Reshaping a nanobody against alkaline shock protein 23

The target is alkaline shock protein 23, a bacterial protein, and the sequence used here may cover just one domain.

Target sequence: MVNVADYTNKNLGKVEIAPEVLSVIAIIATSEAEGISGHFADLKNTNLEKINHKNFNKLLKIDAKEEGINIDVYCSLKHGTKISKAASNIQSAIFNSIKTMTAIELNQINVHITHITVEK

Starting nanobody: EVQLVESGGGLVQAGGSLRLSCAASGFTLSRSLTYWYRQAPGKEREWVAAIDLLGYTYYADSVKGRFTISRDNSKNTVYLQMNSLKPEDTAVYYCNVNTFRLGSGAYDYWGQGTQVTVSS

Modelled complex:
Amino acid sequence: MVNVADYTNKNLGKVEIAPEVLSVIAIIATSEAEGISGHFADLKNTNLEKINHKNFNKLLKIDAKEEGINIDVYCSLKHGTKISKAASNIQSAIFNSIKTMTAIELNQINVHITHITVEK
Amino acid sequence: EVQLVESGGGLVQAGGSLRLSCAASGFTLSRSLTYWYRQAPGKEREWVAAIDLLGYTYYADSVKGRFTISRDNSKNTVYLQMNSLKPEDTAVYYCNVNTFRLGSGAYDYWGQGTQVTVSS
């Protein structure tokens, strides 16, 4: 459980939001990124209610430390995608979505581009 | 057009019950994160309860065991069942819904509030 009161400026008291919620938010945000391919891209046409975050356990990791909450995402991009721009866009999407929904400001968002797909 | 409409407030004697509704139009509540807040006259707005994207529920200590939050996706509505009401529960109650809009990331929406008055 992630204690929202430790990481937020909202008047929420001691709310402990399940880490799975942060994962689902980050997965949805990553799936909408331009140039994304692979498992995250498969979600673009999926009913959001049916997203199983457990299928992403190796691709998205959340770590709560004293300095804050860190997220590491491992994803692939389509051939021709500008890697540094796509990584920055993924970082911003995750940060803004989690901040909007939970008031949590993530400490680090590390985007790991593991490979490039040649698919159309 | 996006709207949230709270309803179900009113005057009730201490020990009584009310059920508040937060009905959404212009978007669906599937995979949304909803907070209920309340604000008494002359006081700061405070969080009461939340239901997250996975259906987990969270409660402020002051309402645990008395209030129950739920979501009915078929009616596009989130509810707050308030039992064993106390004069201290008197406030305007607001819902805050956080959801993804396709291609635009996460957004939040606020209702205009519904008054709950608990008399002794």

The site spans helical stretches of the target around E20 to E32, L43 to E49 and S97 to T102, along with loop residues that include L12 and V15 to A18. Numbering runs sequentially along each chain, with no antibody scheme applied.

Each candidate is made from the template, the best design up to that point, and compared with it. All structures and binding effects here are computed estimates, and only experiments could confirm them.

1. Q: What do T99I and G103S do in CDR3?

A: The modelled interaction gets much weaker. Before and after, binder position 99 only grazes target M101, and position 103 only grazes target E32. Both side chains grow, but the contacts do not explain the loss. The starting design remains the template.

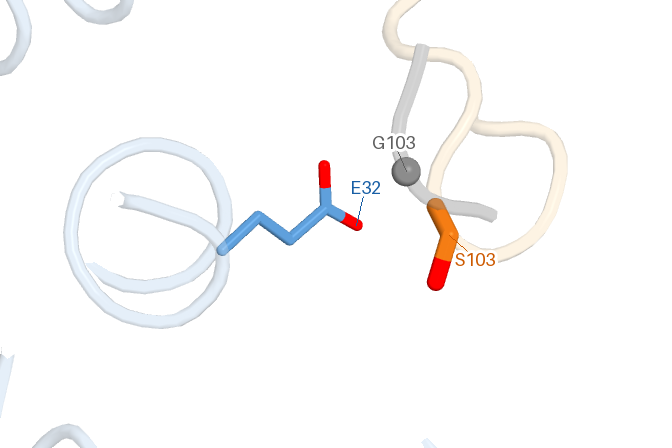
G103S near target E32, with the old residue in gray, the new one in orange and the target in blue. These views use one predicted model apiece and draw its polar contacts as dashes; the discussion ignores those that don't recur across predictions.

2. Q: How does L53E in CDR2 fare alongside G105A in CDR3?

A: Predicted affinity falls sharply, and the candidate cannot be placed reliably. The template's L53 rests against target I25 and M101, while its G105 hardly meets the target. Putting a charge against those greasy side chains is the likely problem, though G105A is not tested alone.

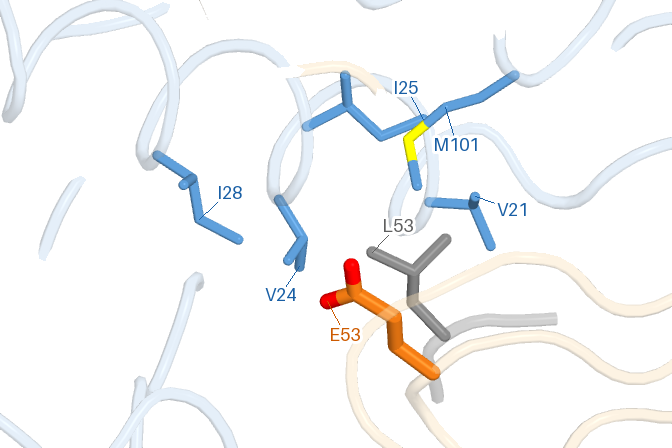
L53E overlaid on the template's pose, with target V21, V24, I25, I28 and M101.

3. Q: What happens with Y58H in CDR2 and G105S in CDR3?

A: The modelled interaction weakens. The binder's Y58 lies along target V15, E16 and I17 and hydrogen-bonds to the A18 backbone, whereas histidine only bonds to the E16 backbone. Binder Y56 also loses its bond to target E20. Gains elsewhere, including a salt bridge from binder R31 to target E32, apparently do not compensate.

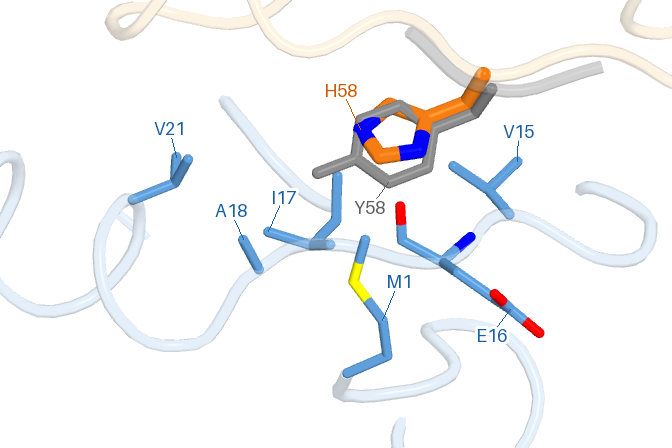
Y58H beside target V15, E16, I17 and A18.

4. Q: And two aromatics in CDR3, N98W and S104Y?

A: Predicted affinity drops steeply. The tryptophan adds target T100 to its contact with M101, but the tyrosine finds no lasting partner. Meanwhile binder A106 loses touch with target T100, and binder Y56 loses its bond to target E20. The added bulk may be displacing existing contacts.

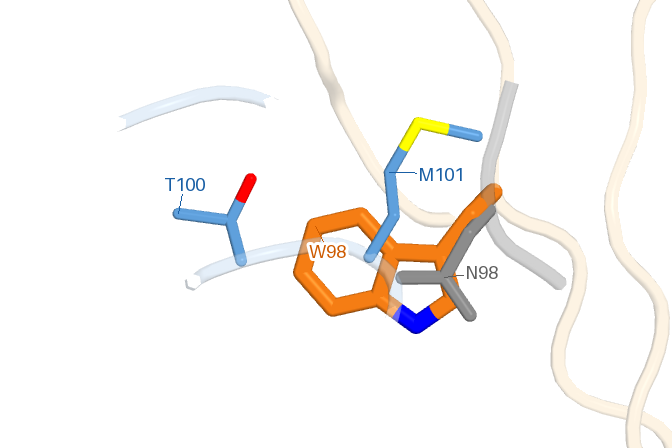
N98W with target T100 and M101.

5. Q: What about L33F in CDR1 with L102R in CDR3?

A: The modelled interaction gets stronger, and this candidate becomes the template. Where leucine met target M101, phenylalanine reaches target I17, V21 and T102, a largely nonpolar patch that should suit its ring. The arginine only skims target E32, but the backbone of neighboring binder G103 now bonds to that glutamate. Binder Y58 gives up its contacts with target E16 and A18. Either substitution could account for the gain.

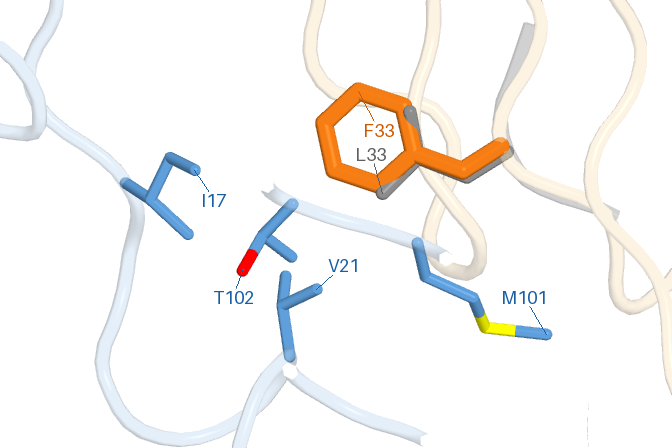
L33F among target I17, V21, M101 and T102.

6. Q: What comes of Y56F and Y58R, both in CDR2?

A: There is a large fall in predicted affinity. Lacking a hydroxyl, binder F56 cannot hydrogen-bond to target E20, although it stays against A18 and V21. Binder R58 leaves target V15 and I17 for E16 and its backbone. As with Y58H, hydrophobic contact is traded for a polar one, which may be a poor exchange on this loop.

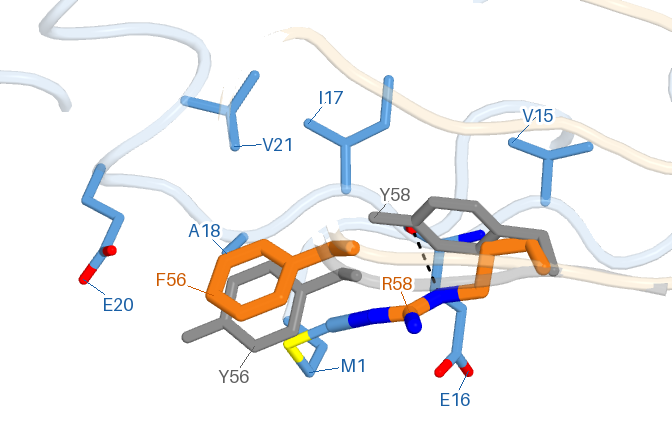
Y56F and Y58R along target V15 to A18, E20 and V21.

7. Q: How do Y56Q in CDR2 and N98K and A106V in CDR3 work together?

A: Predicted affinity rises, and all three pass into the template. Binder K98 keeps the contact with target M101, and binder V106 meets target S97, T100 and M101 as alanine did, perhaps filling the space better. The glutamine merely brushes target A18, so the bond to target E20 appears dispensable. The contacts do not single out a cause.

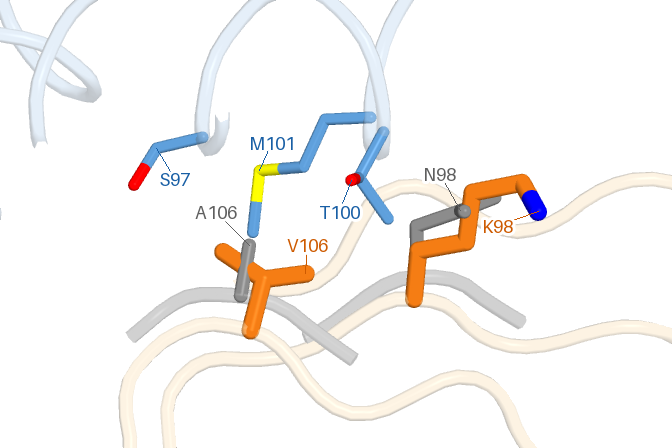
A106V and N98K against target S97, T100 and M101.

8. Q: What is the effect of Y35K in CDR1 and D52S in CDR2?

A: The modelled interaction becomes far weaker. The binder's Y35 hydrogen-bonds to the backbone of target M101, which lysine scarcely reaches, and the bond between binder S30 and target E49 also disappears. Serine at 52 preserves the contact with target V21. Losing the tyrosine is a plausible cause, though not an isolated one.

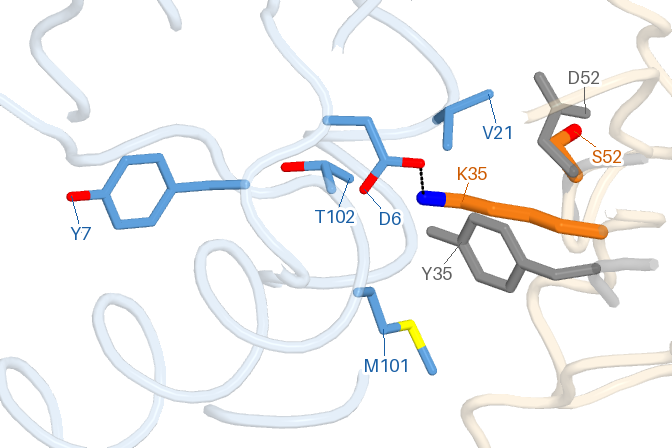
Y35K and D52S near target V21, M101 and T102.

9. Q: Where do R31N in CDR1 and F100E in CDR3 lead?

A: Predicted affinity plunges, with no dependable binding arrangement. In the template, binder F100 nestles among target I25, I28, A29, S97 and M101, a mostly hydrophobic setting ill suited to glutamate. Binder R31 lies against target V24, L48 and E49 and bonds to the backbone of L48 and I51, a span that asparagine is probably too short to cover.

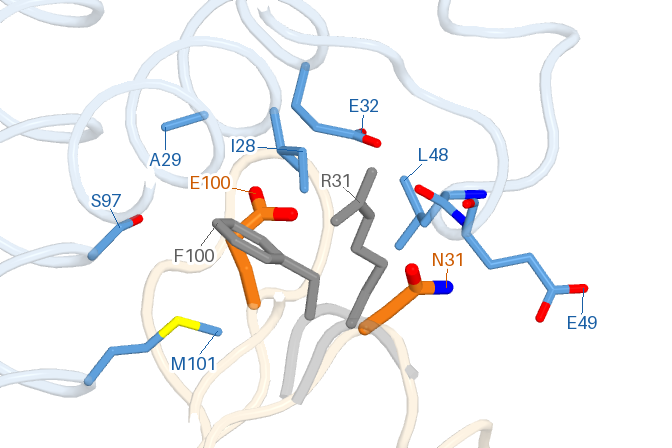
F100E and R31N superimposed on the template's pose, with target I28, A29, L48, E49 and M101.

10. Q: What do F33H in CDR1 and G103K in CDR3 bring?

A: A much weaker modelled interaction, with the nanobody shifting position. Histidine contacts target M101, whereas phenylalanine in this template contacts T102. With lysine at 103, the binder's backbone bond to target E32 is gone and no salt bridge replaces it. An opposite charge nearby does not guarantee a pairing.

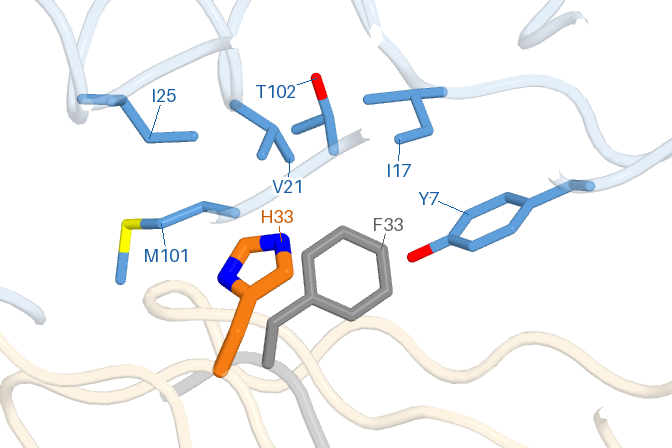
F33H with target I17, V21, I25, M101 and T102.

11. Q: What if D52M in CDR2 is paired with G103N in CDR3?

A: Predicted affinity falls a long way, and no trustworthy complex emerges. The template's D52 sits against target V21, and its G103 backbone bonds to target E32. Methionine might seem a natural neighbor for valine, but it is longer and could crowd the spot. The two effects cannot be separated.

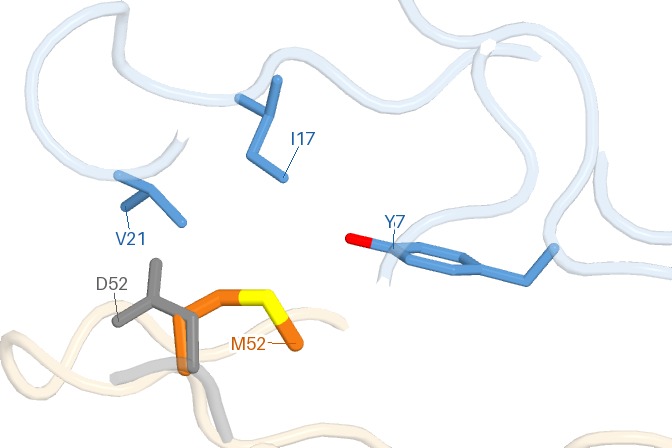
D52M laid over the template's pose, near target Y7, I17 and V21.

12. Q: How about Y58M in CDR2 with F100V and R102W in CDR3?

A: The modelled interaction weakens greatly, leaving the placement uncertain. In this template, binder R102 forms a salt bridge with target E32 and bonds to the backbone of target L43 and T46, a network that tryptophan could hardly reproduce. The candidate also removes the rings that cover target V15 and I17 and the patch around I25.

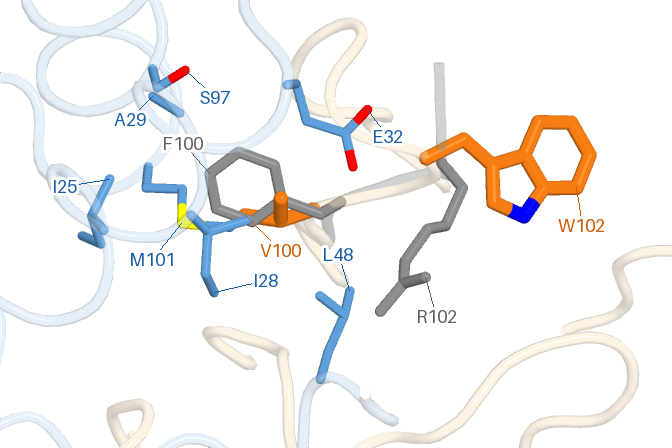
R102W and F100V overlaid on the template's pose, with target I25, I28, E32, L48 and M101.

13. Q: What follows from S30V, L54I and F100L, one in each CDR?

A: Predicted affinity falls. Valine still touches target E49 but cannot make serine's hydrogen bond, and isoleucine keeps the contacts with target E20 and V21. Binder L100 holds on to target I25, I28 and M101 while losing A29 and S97, suggesting that leucine fills this hollow less completely than phenylalanine.

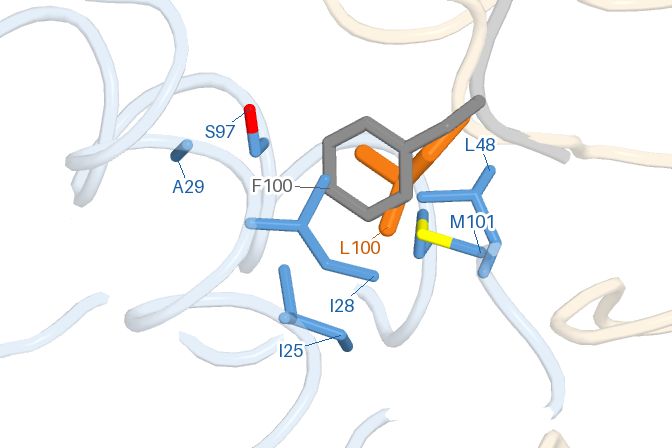
F100L among target I25, I28, A29, S97 and M101.

14. Q: What do S30G and R31K do in CDR1?

A: Predicted affinity is essentially unchanged, and the template stays. Glycine loses the hydrogen bond to target E49. Lysine loses arginine's bonds to the target backbone, but lies against target V24, L48 and E49 and adds I28. A long, positively charged side chain may matter more here than those particular bonds.

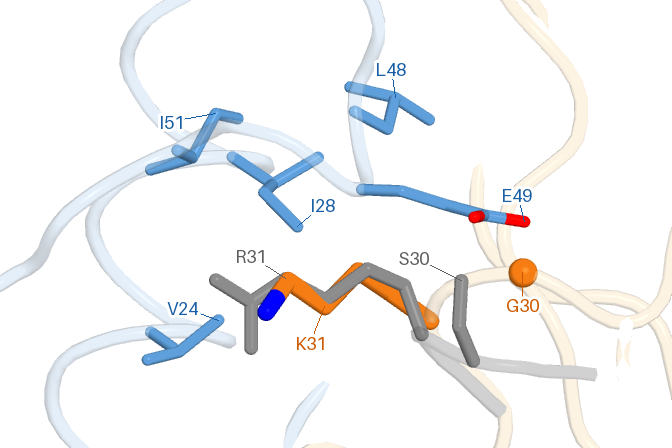
R31K and S30G beside target V24, I28, L48, E49 and I51.

15. Q: And S30D in CDR1 with Y58W in CDR2?

A: The modelled interaction gets considerably weaker. The aspartate bonds to the backbone of target E49 but also brings a negative charge close to that glutamate, which probably repels it. Tryptophan keeps target V15 and swaps I17 for E16, while binder L53 moves off target M101 and meets V21. Both substitutions may contribute.

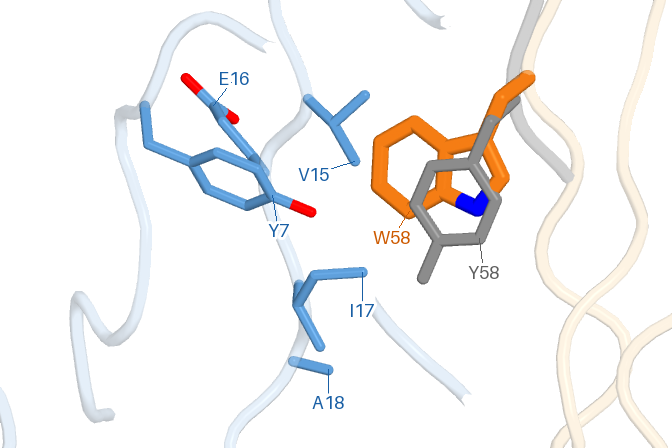
Y58W along target V15, E16, I17 and A18.

16. Q: What results from R31S and F33W in CDR1 plus F100R in CDR3?

A: A steep fall in predicted affinity, without a reliable docking position. Serine lacks the reach of the binder's R31 toward target L48 and I51, and tryptophan needs more room beside target T102. Arginine at 100 replaces the ring facing target I25, I28 and M101 with a charge. Any of these could disrupt the fit.

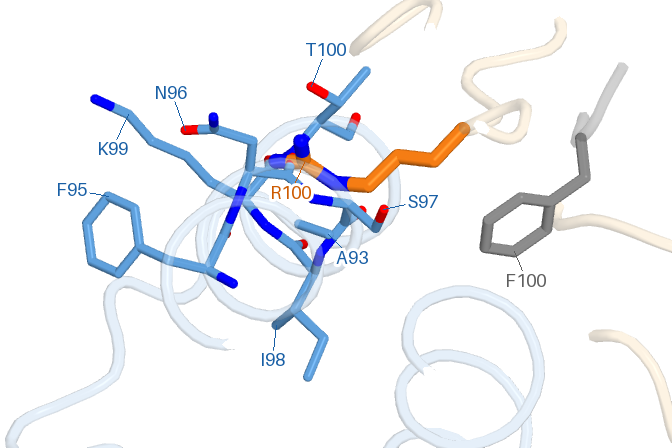
F100R superimposed on the template's pose, with target A93 and F95 to T100.

17. Q: How does CDR3 respond to T99A and G103P?

A: Predicted affinity rises, making this the new template. Neither new residue does more than graze the target, and proline cannot donate glycine's backbone hydrogen bond to target E32. Instead, the binder's G105 backbone bonds to E32, binder R102 rests against it, and binder L53 gains target V24. Proline may hold the loop in a helpful shape that serine, lysine and asparagine did not, although alanine could share the credit.

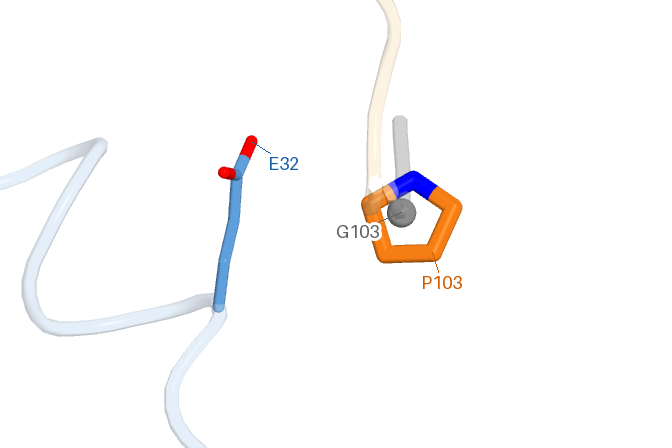
G103P next to target E32.

18. Q: What about Y35R in CDR1 with F100L and V106A in CDR3?

A: The modelled interaction is much weaker, and the nanobody settles differently. Arginine keeps the bond to the backbone of target M101, so that bond alone is evidently not enough, and alanine retains valine's partners. Binder L100 again covers less than phenylalanine, missing target A29, E32 and S97. The bond from binder G105 to target E32 also goes.

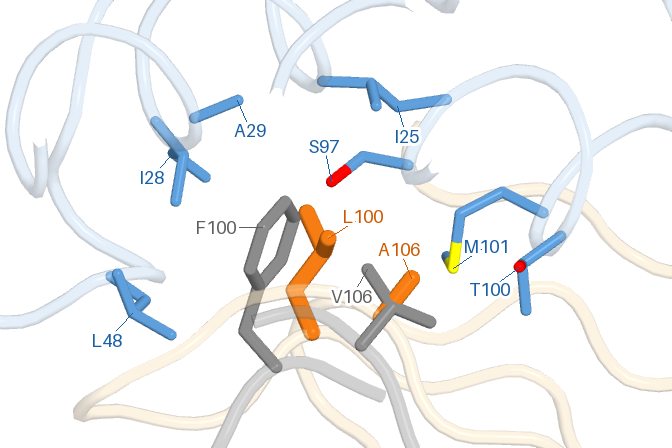
F100L and V106A with target I25, I28, A29, S97, T100 and M101.

19. Q: What happens with R31H in CDR1 and Q56M in CDR2?

A: Predicted affinity goes down. Histidine retains target L48 and the bond to its backbone, but loses target V24, I28, E49 and I51, consistent with a need for length at this position. Methionine makes closer contact with target A18, while binder L53 and R102 lose their close fit with target V24 and E32, respectively.

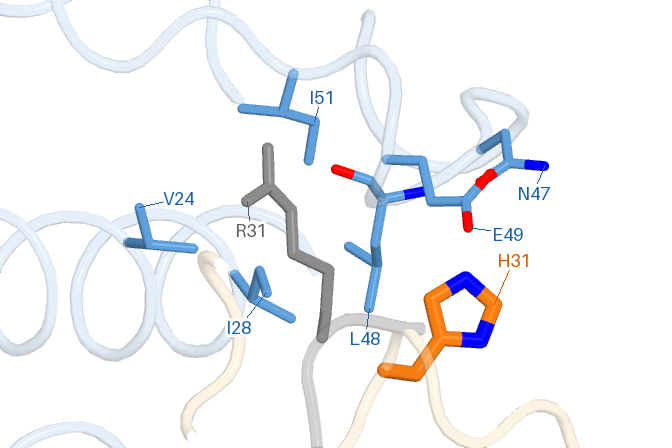
R31H near target V24, I28, L48, E49 and I51.

The best design is candidate 17, which carries L33F, Y56Q, N98K, T99A, L102R, G103P and A106V. Its predicted affinity is far higher than the starting nanobody's, and its interface is modelled with confidence.

Final nanobody: EVQLVESGGGLVQAGGSLRLSCAASGFTLSRSFTYWYRQAPGKEREWVAAIDLLGQTYYADSVKGRFTISRDNSKNTVYLQMNSLKPEDTAVYYCNVKAFRRPSGVYDYWGQGTQVTVSS

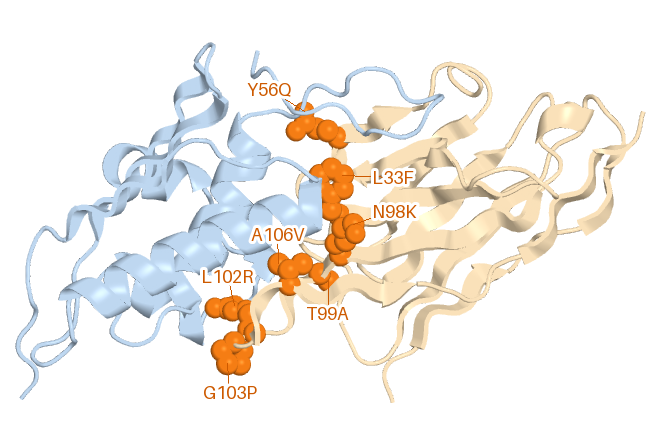
The final complex, with the target in pale blue, the binder in pale orange and the side chains that differ from the start as orange spheres.

So what does this target want from a binder? Substitutions always came in groups, so individual preferences are inferred. Above all, the predictions favor hydrophobic cover for target V21, I25, I28 and M101, supplied by binder F100, L53 and F33, with V106 beside target S97, T100 and M101. They also favor keeping the binder's Y58 over target V15 and I17, Y35 against the M101 backbone and D52 beside V21.

Around the edge, the predictions favor a long, positive side chain at binder position 31, reaching target L48 and E49, and arginine at 102, between target E32 and the L43 and T46 backbone. Lysine at 98 and glutamine at 56 are accommodated, and alanine at 99 with proline at 103 appears to suit CDR3.

The predictions argue against a charge at binder positions 53 or 100, a smaller side chain at 31 or 100, replacing Y35 or Y58, and an acidic residue at 30 next to target E49. They also give no support to adding bulk at 98 and 104 together.